# Designing a minibinder against an acyl carrier protein

Our target was an acyl carrier protein from Actinomycetes.

Target sequence: MGMPVDRRQVEDWLVARIATARGIGPEEVDVDESFIANGLSSVSSVALVGDLAKELGVPLPDTLTWEFPTIAALAAHVAGASTSPHDD

Starting binder sequence: HEEEEEEEEELERFAKLSPEDKRAYRIFKNMRKHFLALSREAKKADKAEKEELREEVNVQMYLIEKFKKRYPGSPEIFEYMFRRAERLLKLLNQ

A model of the two together, with the target as the first chain:
């Protein structure tokens, strides 16, 4: 699967998962707030990264939610990591 | 209070770090804040809440060991966090 990872799609996927976990609408999820402030435990954050890796078909370190601690930052990192490096 | 001088010195040190060391330092500061909150929760936790806190601390210890490997330029900050995690886990087991 050589398909490019779309930052917006990753953001939407993460928003949907957080919204479901919190029982709120996706429009209430703040993509710039930390995963901890969105109520994500460390167990849930490791699981979230594992599920994201499976969804995208790429390996992701389970430390990512601490390295990129918001939905926006994580999505930007994942999209940048899976695109061509020529786009400096 | 007098935290302004410490913050200014910290910002100057931070500006000199490599991008990877900057990320390690940000992780460390966020983990330290998280552990302070966990310590406050532990003081008032009931039995079920203590079990949840133990699981949280164990996952954090796992993550700290991975950060030590990923950020080898800053091992002392993650070793410090690991010792804080061990102390908290011992408190939760009392």
């Amino acid at each position: 699967m050589g398909m490019p990872v779309d930052r917006r799609q990753v953001e939407d996927w993460l928003v949907a998962r957080i919204a479901t976990a919190r029982g709120i609408g996706p429009e209430e999820v703040d993509v710039d707030e930390s995963f901890i402030a969105n109520g994500l435990s460390s167990v849930s954050s490791v699981a979230l990264v594992g599920d994201l890796a499976k969804e995208l078909g790429v390996p992701l370190p389970d430390t990512l939610t601490w390295e990129f601690p918001t939905i926006a930052a994580l999505a930007a990192h994942v999209a940048g990591a899976s695109t061509s490096p020529h786009d400096d | 209070h007098e935290e302004e001088e410490e913050e200014e010195e910290e910002l100057e040190r931070f500006a000199k770090l490599s991008p990877e060391d900057k990320r390690a330092y940000r992780i460390f500061k966020n983990m330290r804040k998280h552990f302070l909150a966990l310590s406050r929760e532990a003081k008032k936790a009931d039995k079920a809440e203590k079990e949840e806190l133990r699981e949280e601390v164990n996952v954090q210890m796992y993550l700290i060991e991975k950060f030590k490997k990923r950020y080898p330029g800053s091992p002392e900050i993650f070793e410090y966090m690991f010792r804080r995690a061990e102390r908290l886990l011992k408190l939760l087991n009392q």

Every structure here is a prediction, and every outcome was computed from the modelled interface rather than measured.

## Step 1: R70L

We begin in the binder's third helix with R70L. The arginine had rested against target P61 and formed a salt bridge with target E67.

The substitution was predicted to be strongly deleterious, so the starting design stood. Leucine only grazed target T63, and although binder L63 reached target W66, binder H34, E55 and V59 all lost packing. Removing the positive charge beside E67 probably cost an anchor.

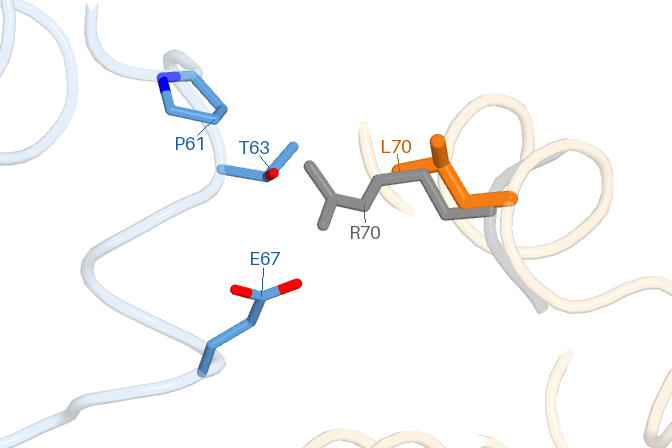
R70L near target P61, T63 and E67, with the old side chain in gray, the new one in orange and target residues in blue. Throughout, dashed lines are the polar contacts of just the one model drawn; the text follows the consensus of the predictions, so the two can differ.

## Step 2: Q60L

On the same helix, Q60L replaced a glutamine that hydrogen-bonded to target S42 and lay against target W66.

This was predicted to be beneficial, and Q60L was carried forward. The leucine itself hardly reached S42, but look at the residues around it. Binder H34 gained packing on target S41 and a hydrogen bond to the S42 backbone, while binder E56 traded packing on S42 for a bond to S41. Losing the glutamine may have let those two settle around the serines.

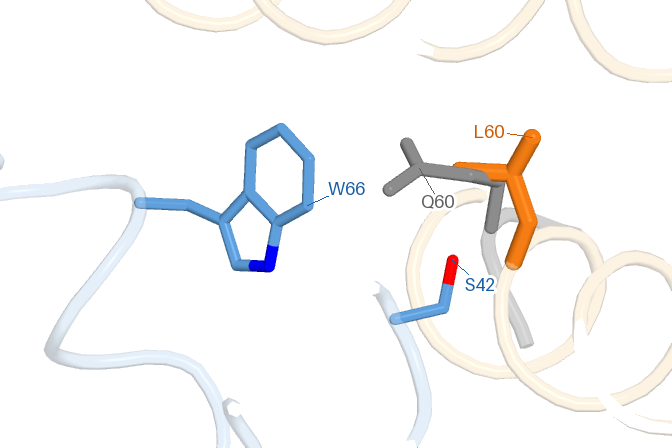
Q60L beside target S42 and W66.

## Step 3: E56L/R70K

Next came E56L/R70K, both in helix 3. Binder E56 had hydrogen-bonded to target S41 and the backbone of S42 and V43. Binder R70 had paired with target E67 and now also bonded to T63.

Against the best design so far, the pair was predicted to be highly deleterious and was dropped. Lysine kept the salt bridge but not the bond to T63. Leucine packed on S41 and V43, retaining only a hydrogen bond made through its own backbone. A carboxylate can accept several bonds and leucine's side chain none, a plausible cost, though the lysine may have contributed.

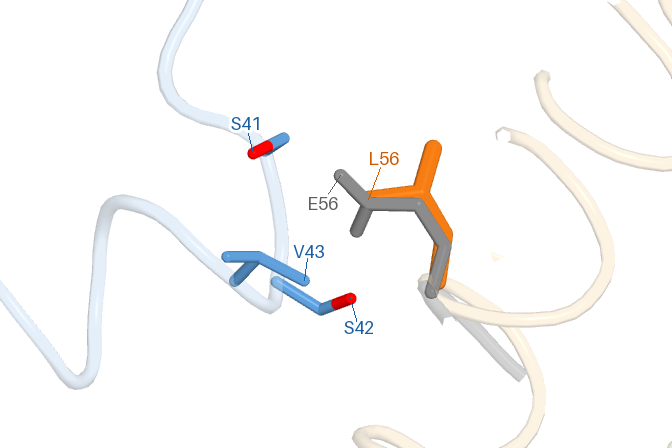
E56L with target S41, S42 and V43.

## Step 4: N30D/M31Y

Turning to helix 2, N30D/M31Y changed two neighbors that both leaned on target W66.

The prediction was deleterious, and neither was kept. Tyrosine packed on target I36 and W66 and hydrogen-bonded to the latter, whereas aspartate merely brushed target S34, I36 and P69. Binder H34 lost its contacts with target S41 and the S42 backbone. Either the new charge or the added bulk could have unsettled the helix.

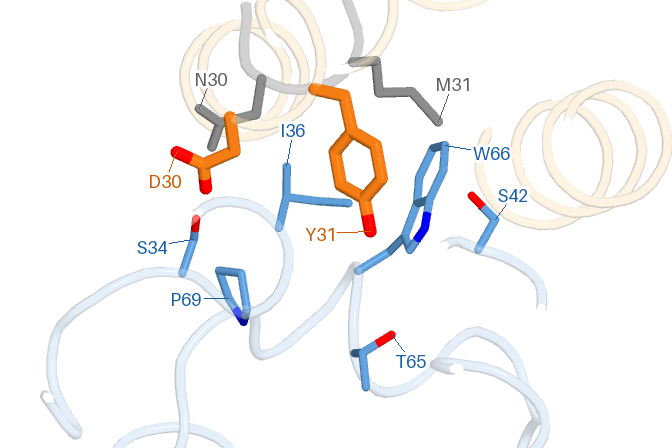
N30D/M31Y near target I36, W66 and P69, with the old binder laid onto the new pose.

## Step 5: N30V

N30V changed only the asparagine that lay against target W66.

It was predicted to be deleterious and was set aside. Valine still touched W66, but binder I27 no longer did. Perhaps a branched side chain, less comfortable in a helix, disturbed the local fit; the contacts offer little more.

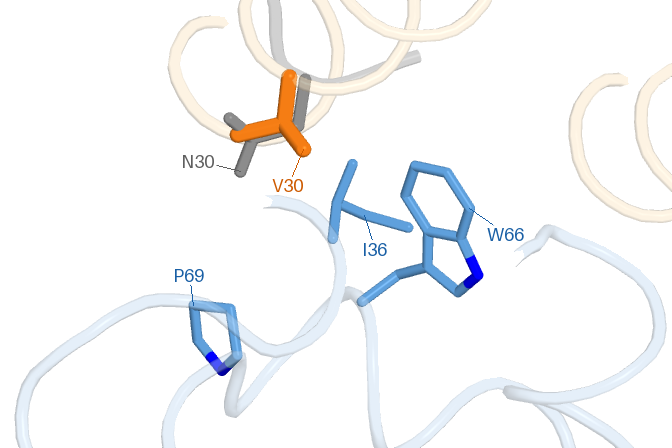
N30V among target I36, W66 and P69.

## Step 6: R23Y

Earlier in helix 2, R23Y replaced an arginine that packed against target E67.

A strongly deleterious prediction left the arginine in place. Tyrosine also packed on E67, and binder N30 and L60 picked up contacts. However, binder I27 and N30 lost their packing on target W66, and binder H34 lost its bond to the S42 backbone. The rigid ring may have shifted the helix, while also removing a positive charge near the glutamate.

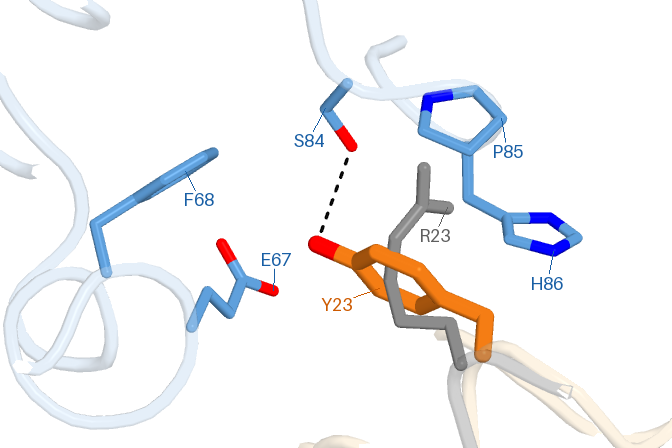
R23Y near target E67 and F68, with the old binder laid onto the new pose.

## Step 7: F67Y

F67Y added a single hydroxyl to a helix 3 phenylalanine that nestled against target T63, W66 and E67.

That was predicted to be severely deleterious, and it went no further. The binder could no longer be placed with confidence, so there were no reliable contacts to read. One inference is that this snug site accommodates an extra polar group poorly.

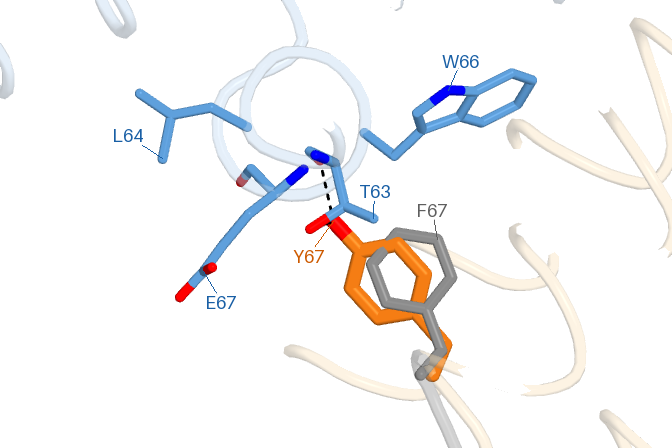
F67Y with target T63, L64, W66 and E67.

## Step 8: E20R/H34Y

E20R/H34Y altered two helix 2 positions. Binder E20 had no consistent contact with the target. Binder H34 packed on target S41 and W66 and hydrogen-bonded to both the side chain and backbone of S42.

Together they were predicted to be beneficial, and both joined Q60L in the best design so far. Tyrosine kept the backbone bond, gave up the side-chain bond and packed across S41, S42 and W66. Its larger ring may have covered this patch better. Arginine made no lasting contact, but could have helped at a distance against this acidic target, so we cannot assign the credit.

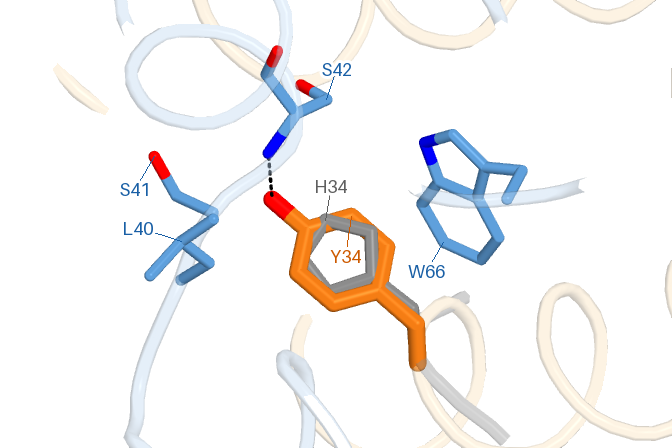
H34Y beside target L40, S41, S42 and W66.

## Step 9: E56S/V59L

Back in helix 3, we have E56S/V59L. Binder E56 had hydrogen-bonded along target S41, S42 and V43, and binder V59 had packed on the last two.

The combination was predicted to be strongly deleterious and was discarded. No trustworthy binding arrangement emerged. Serine may have been too short to maintain the network, or leucine too large for valine's space.

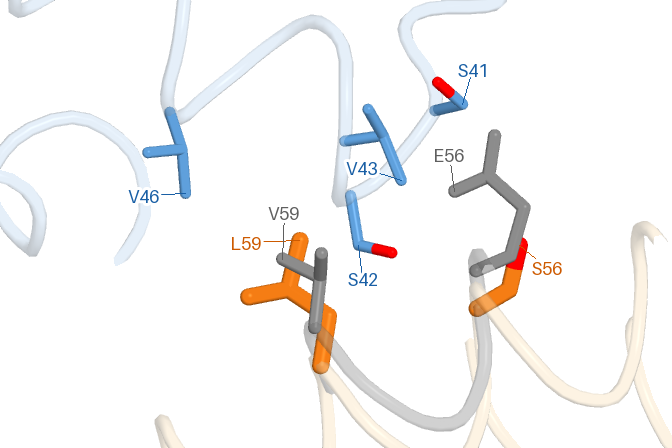
E56S/V59L with target S41, S42, V43 and V46.

## Step 10: R23F/F67Y

R23F/F67Y involved both helices. Binder R23 had lain against target E67 and F68, and binder F67 against target T63, W66 and E67.

Here the prediction was severely deleterious, leaving the best design so far unchanged. The binder's placement was uncertain. F67Y had done that alone, so the separate effect of R23F remained unknown.

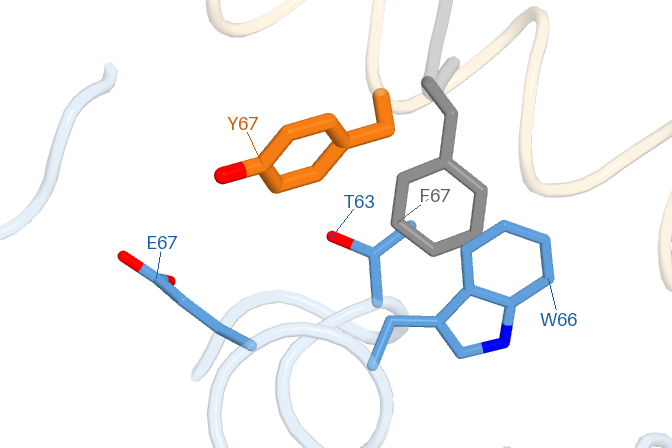
F67Y next to target T63, W66 and E67.

## Step 11: I27Y/L63Q

I27Y/L63Q replaced two aliphatic residues. Binder I27, in helix 2, had touched target W66 and E67; binder L63, in helix 3, had touched target V46, T63 and W66.

The pair was predicted to be highly deleterious and was not retained. Glutamine made hydrogen bonds to target S45 and W66 but lost V46. Tyrosine packed only on E67, and binder R23 lost both its contacts, though binder N30 gained some. Notice that the new hydrogen bonds did not rescue the design, possibly because nonpolar packing around W66 mattered more.

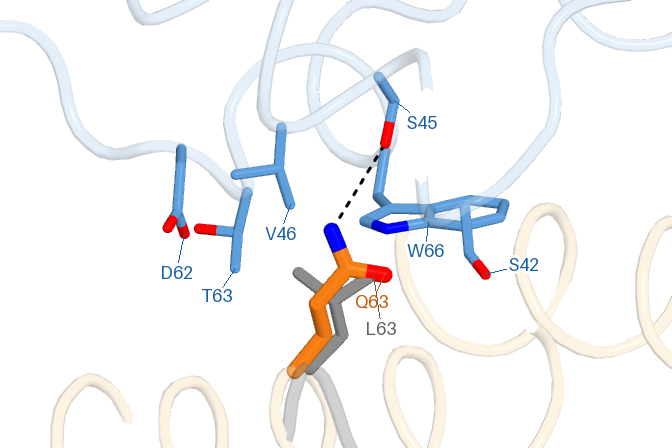
L63Q among target S45, V46, T63 and W66.

## Step 12: R23N/F67Q

With R23N/F67Q, amides replaced the arginine on target E67 and F68 and the phenylalanine on target T63, W66 and E67.

These substitutions were predicted to be strongly deleterious, and both were dropped. The model found no dependable way to seat the binder. Losing the ring, the arginine's reach and charge, or both could have been responsible.

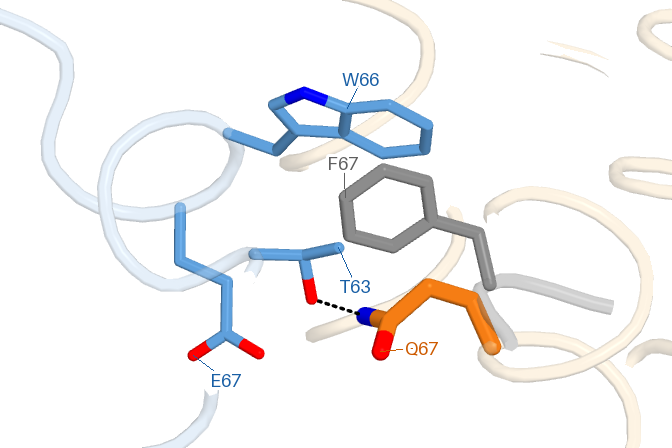
F67Q beside target T63, W66 and E67.

## Step 13: R23K/L60M

R23K/L60M was chemically conservative. Binder R23 had packed on target E67 and F68, while binder L60 had only skimmed target S42.

The result was predicted to be highly deleterious, so neither stayed. Methionine packed on target S42 and W66, but lysine scarcely reached F68, and binder Y71 lost its packing on E67. Arginine's flat guanidinium group may have offered more than charge. Alternatively, methionine may have crowded the space once occupied by glutamine.

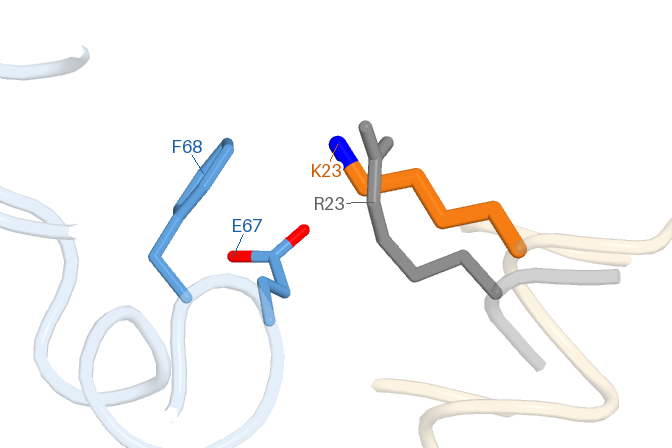
R23K with target E67 and F68.

## Step 14: K66R

K66R exchanged one basic residue for another in helix 3, where lysine formed a salt bridge with target D62 and rested on T63.

The exchange was predicted to be neutral, and the lysine was retained. Arginine reproduced both contacts, suggesting that either long, positive side chain could serve here.

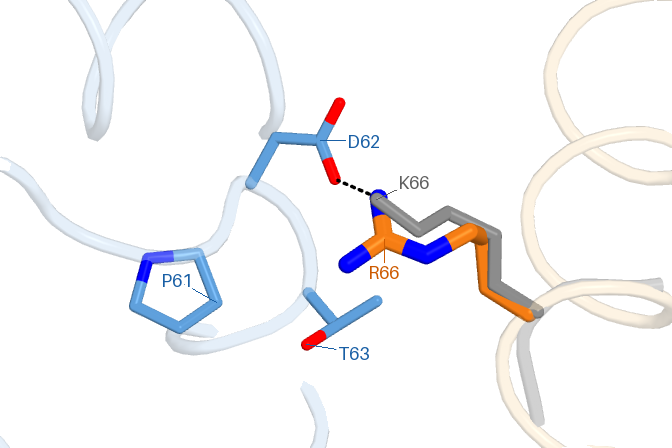
K66R near target P61, D62 and T63.

## Step 15: L63R/K66D

L63R/K66D changed the helix 3 leucine that packed on target V46, T63 and W66, along with the lysine paired with target D62.

Predicted to be severely deleterious, this variant was set aside. It yielded no reliable complex. Chemistry suggests two possible problems: arginine brought charge into a largely nonpolar contact, and aspartate would be expected to repel D62.

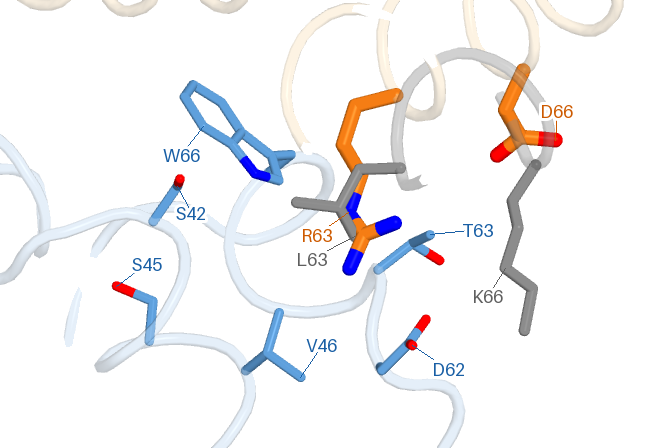
L63R/K66D with target V46, D62, T63 and W66.

## Step 16: Y62F

Y62F removed the hydroxyl from a helix 3 tyrosine that both packed against and hydrogen-bonded to target D62.

Its removal was predicted to be deleterious, and the tyrosine stayed. Phenylalanine made only glancing contact with D62. Since nothing else was substituted, the lost hydrogen bond was the likely cause.

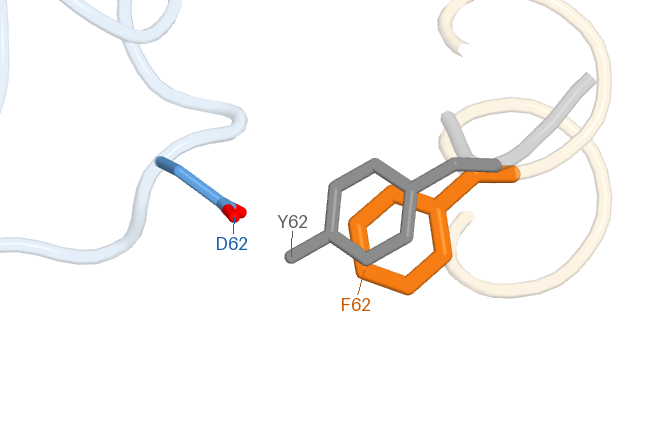
Y62F beside target D62.

## Step 17: Y71T

In the loop after helix 3, Y71T replaced a tyrosine that lay against target E67 and hydrogen-bonded to it.

The prediction for this one was strongly deleterious, and it was not adopted. Threonine made no persistent target contact. Binder R23 gained a salt bridge to E67 but left target F68, and binder N30 and Y34 lost packing too. Threonine has a hydroxyl, but apparently lacked the reach to use it.

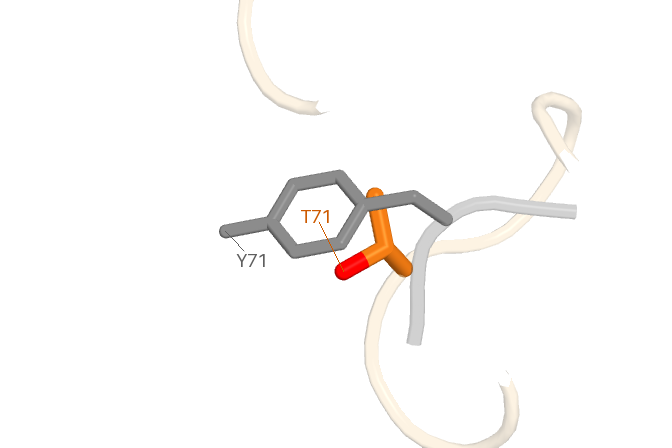
Y71T with the old binder laid onto the new pose and no target residue close enough to be drawn.

## Step 18: R23K/F67Y

R23K/F67Y revisited the arginine against target E67 and F68 and the phenylalanine against target T63, W66 and E67.

The pairing was predicted to be highly deleterious and was not kept. This time tyrosine retained the ring's packing and hydrogen-bonded to the target T63 backbone. Yet lysine touched only E67, and binder Y71 lost its packing there. The hydroxyl could evidently find a partner, perhaps at a cost to the surrounding fit, although the lysine's share could not be separated.

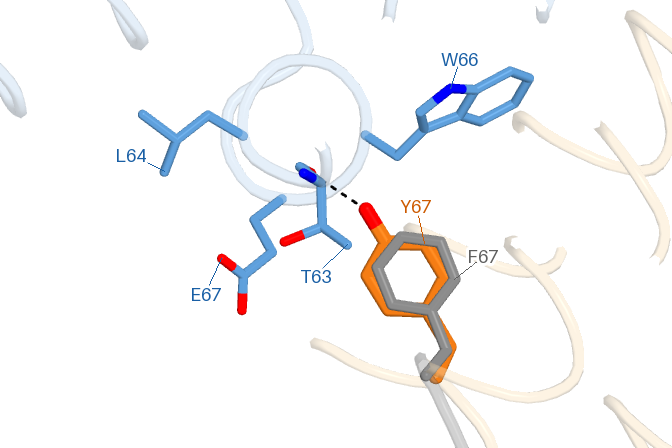
F67Y among target T63, L64, W66 and E67.

## What the predictions favor

The best design overall came from step 8 and carried E20R/H34Y/Q60L. It was predicted to bind better than the starting design, with a confidently modelled interface.

Final binder sequence: HEEEEEEEEELERFAKLSPRDKRAYRIFKNMRKYFLALSREAKKADKAEKEELREEVNVLMYLIEKFKKRYPGSPEIFEYMFRRAERLLKLLNQ

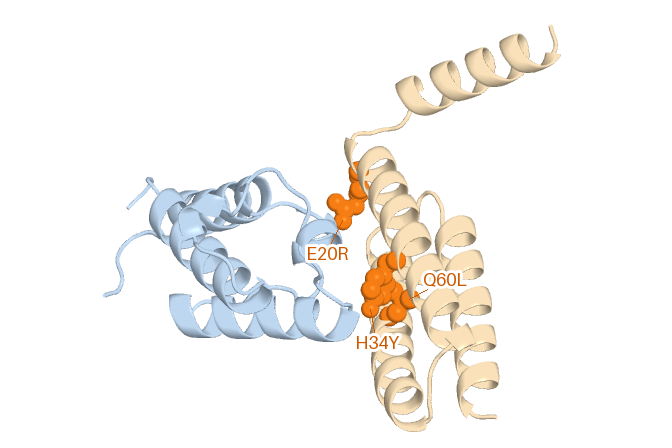
The whole final complex, with the target in pale blue, the binder in pale orange and the side chains changed by E20R/H34Y/Q60L as orange spheres.

So what does this target want? Around target W66, the predictions favor mostly nonpolar packing from binder I27, M31, L63 and F67, with asparagine at position 30. At target S41, S42 and V43, they favor binder E56 as a hydrogen-bond acceptor, with V59 and Y34 packed alongside, though Y34 was only tested together with R20. Nearby, leucine at binder position 60 was preferred to glutamine despite making little contact.

The target's two acidic residues at this site each appear to want a positive charge and a tyrosine hydroxyl. Binder K66, or an arginine there, serves target D62 together with binder Y62. Binder R70 and Y71 do the same for target E67, while binder R23 lies across E67 and F68.

The predictions argue against removing those charges or hydroxyls, replacing binder R23 or E56, or making binder L63 or F67 more polar, although several of these changes were seen only in pairs. Above all, they favor preserving the fit of the whole interface, because a new contact at one position often came with losses elsewhere.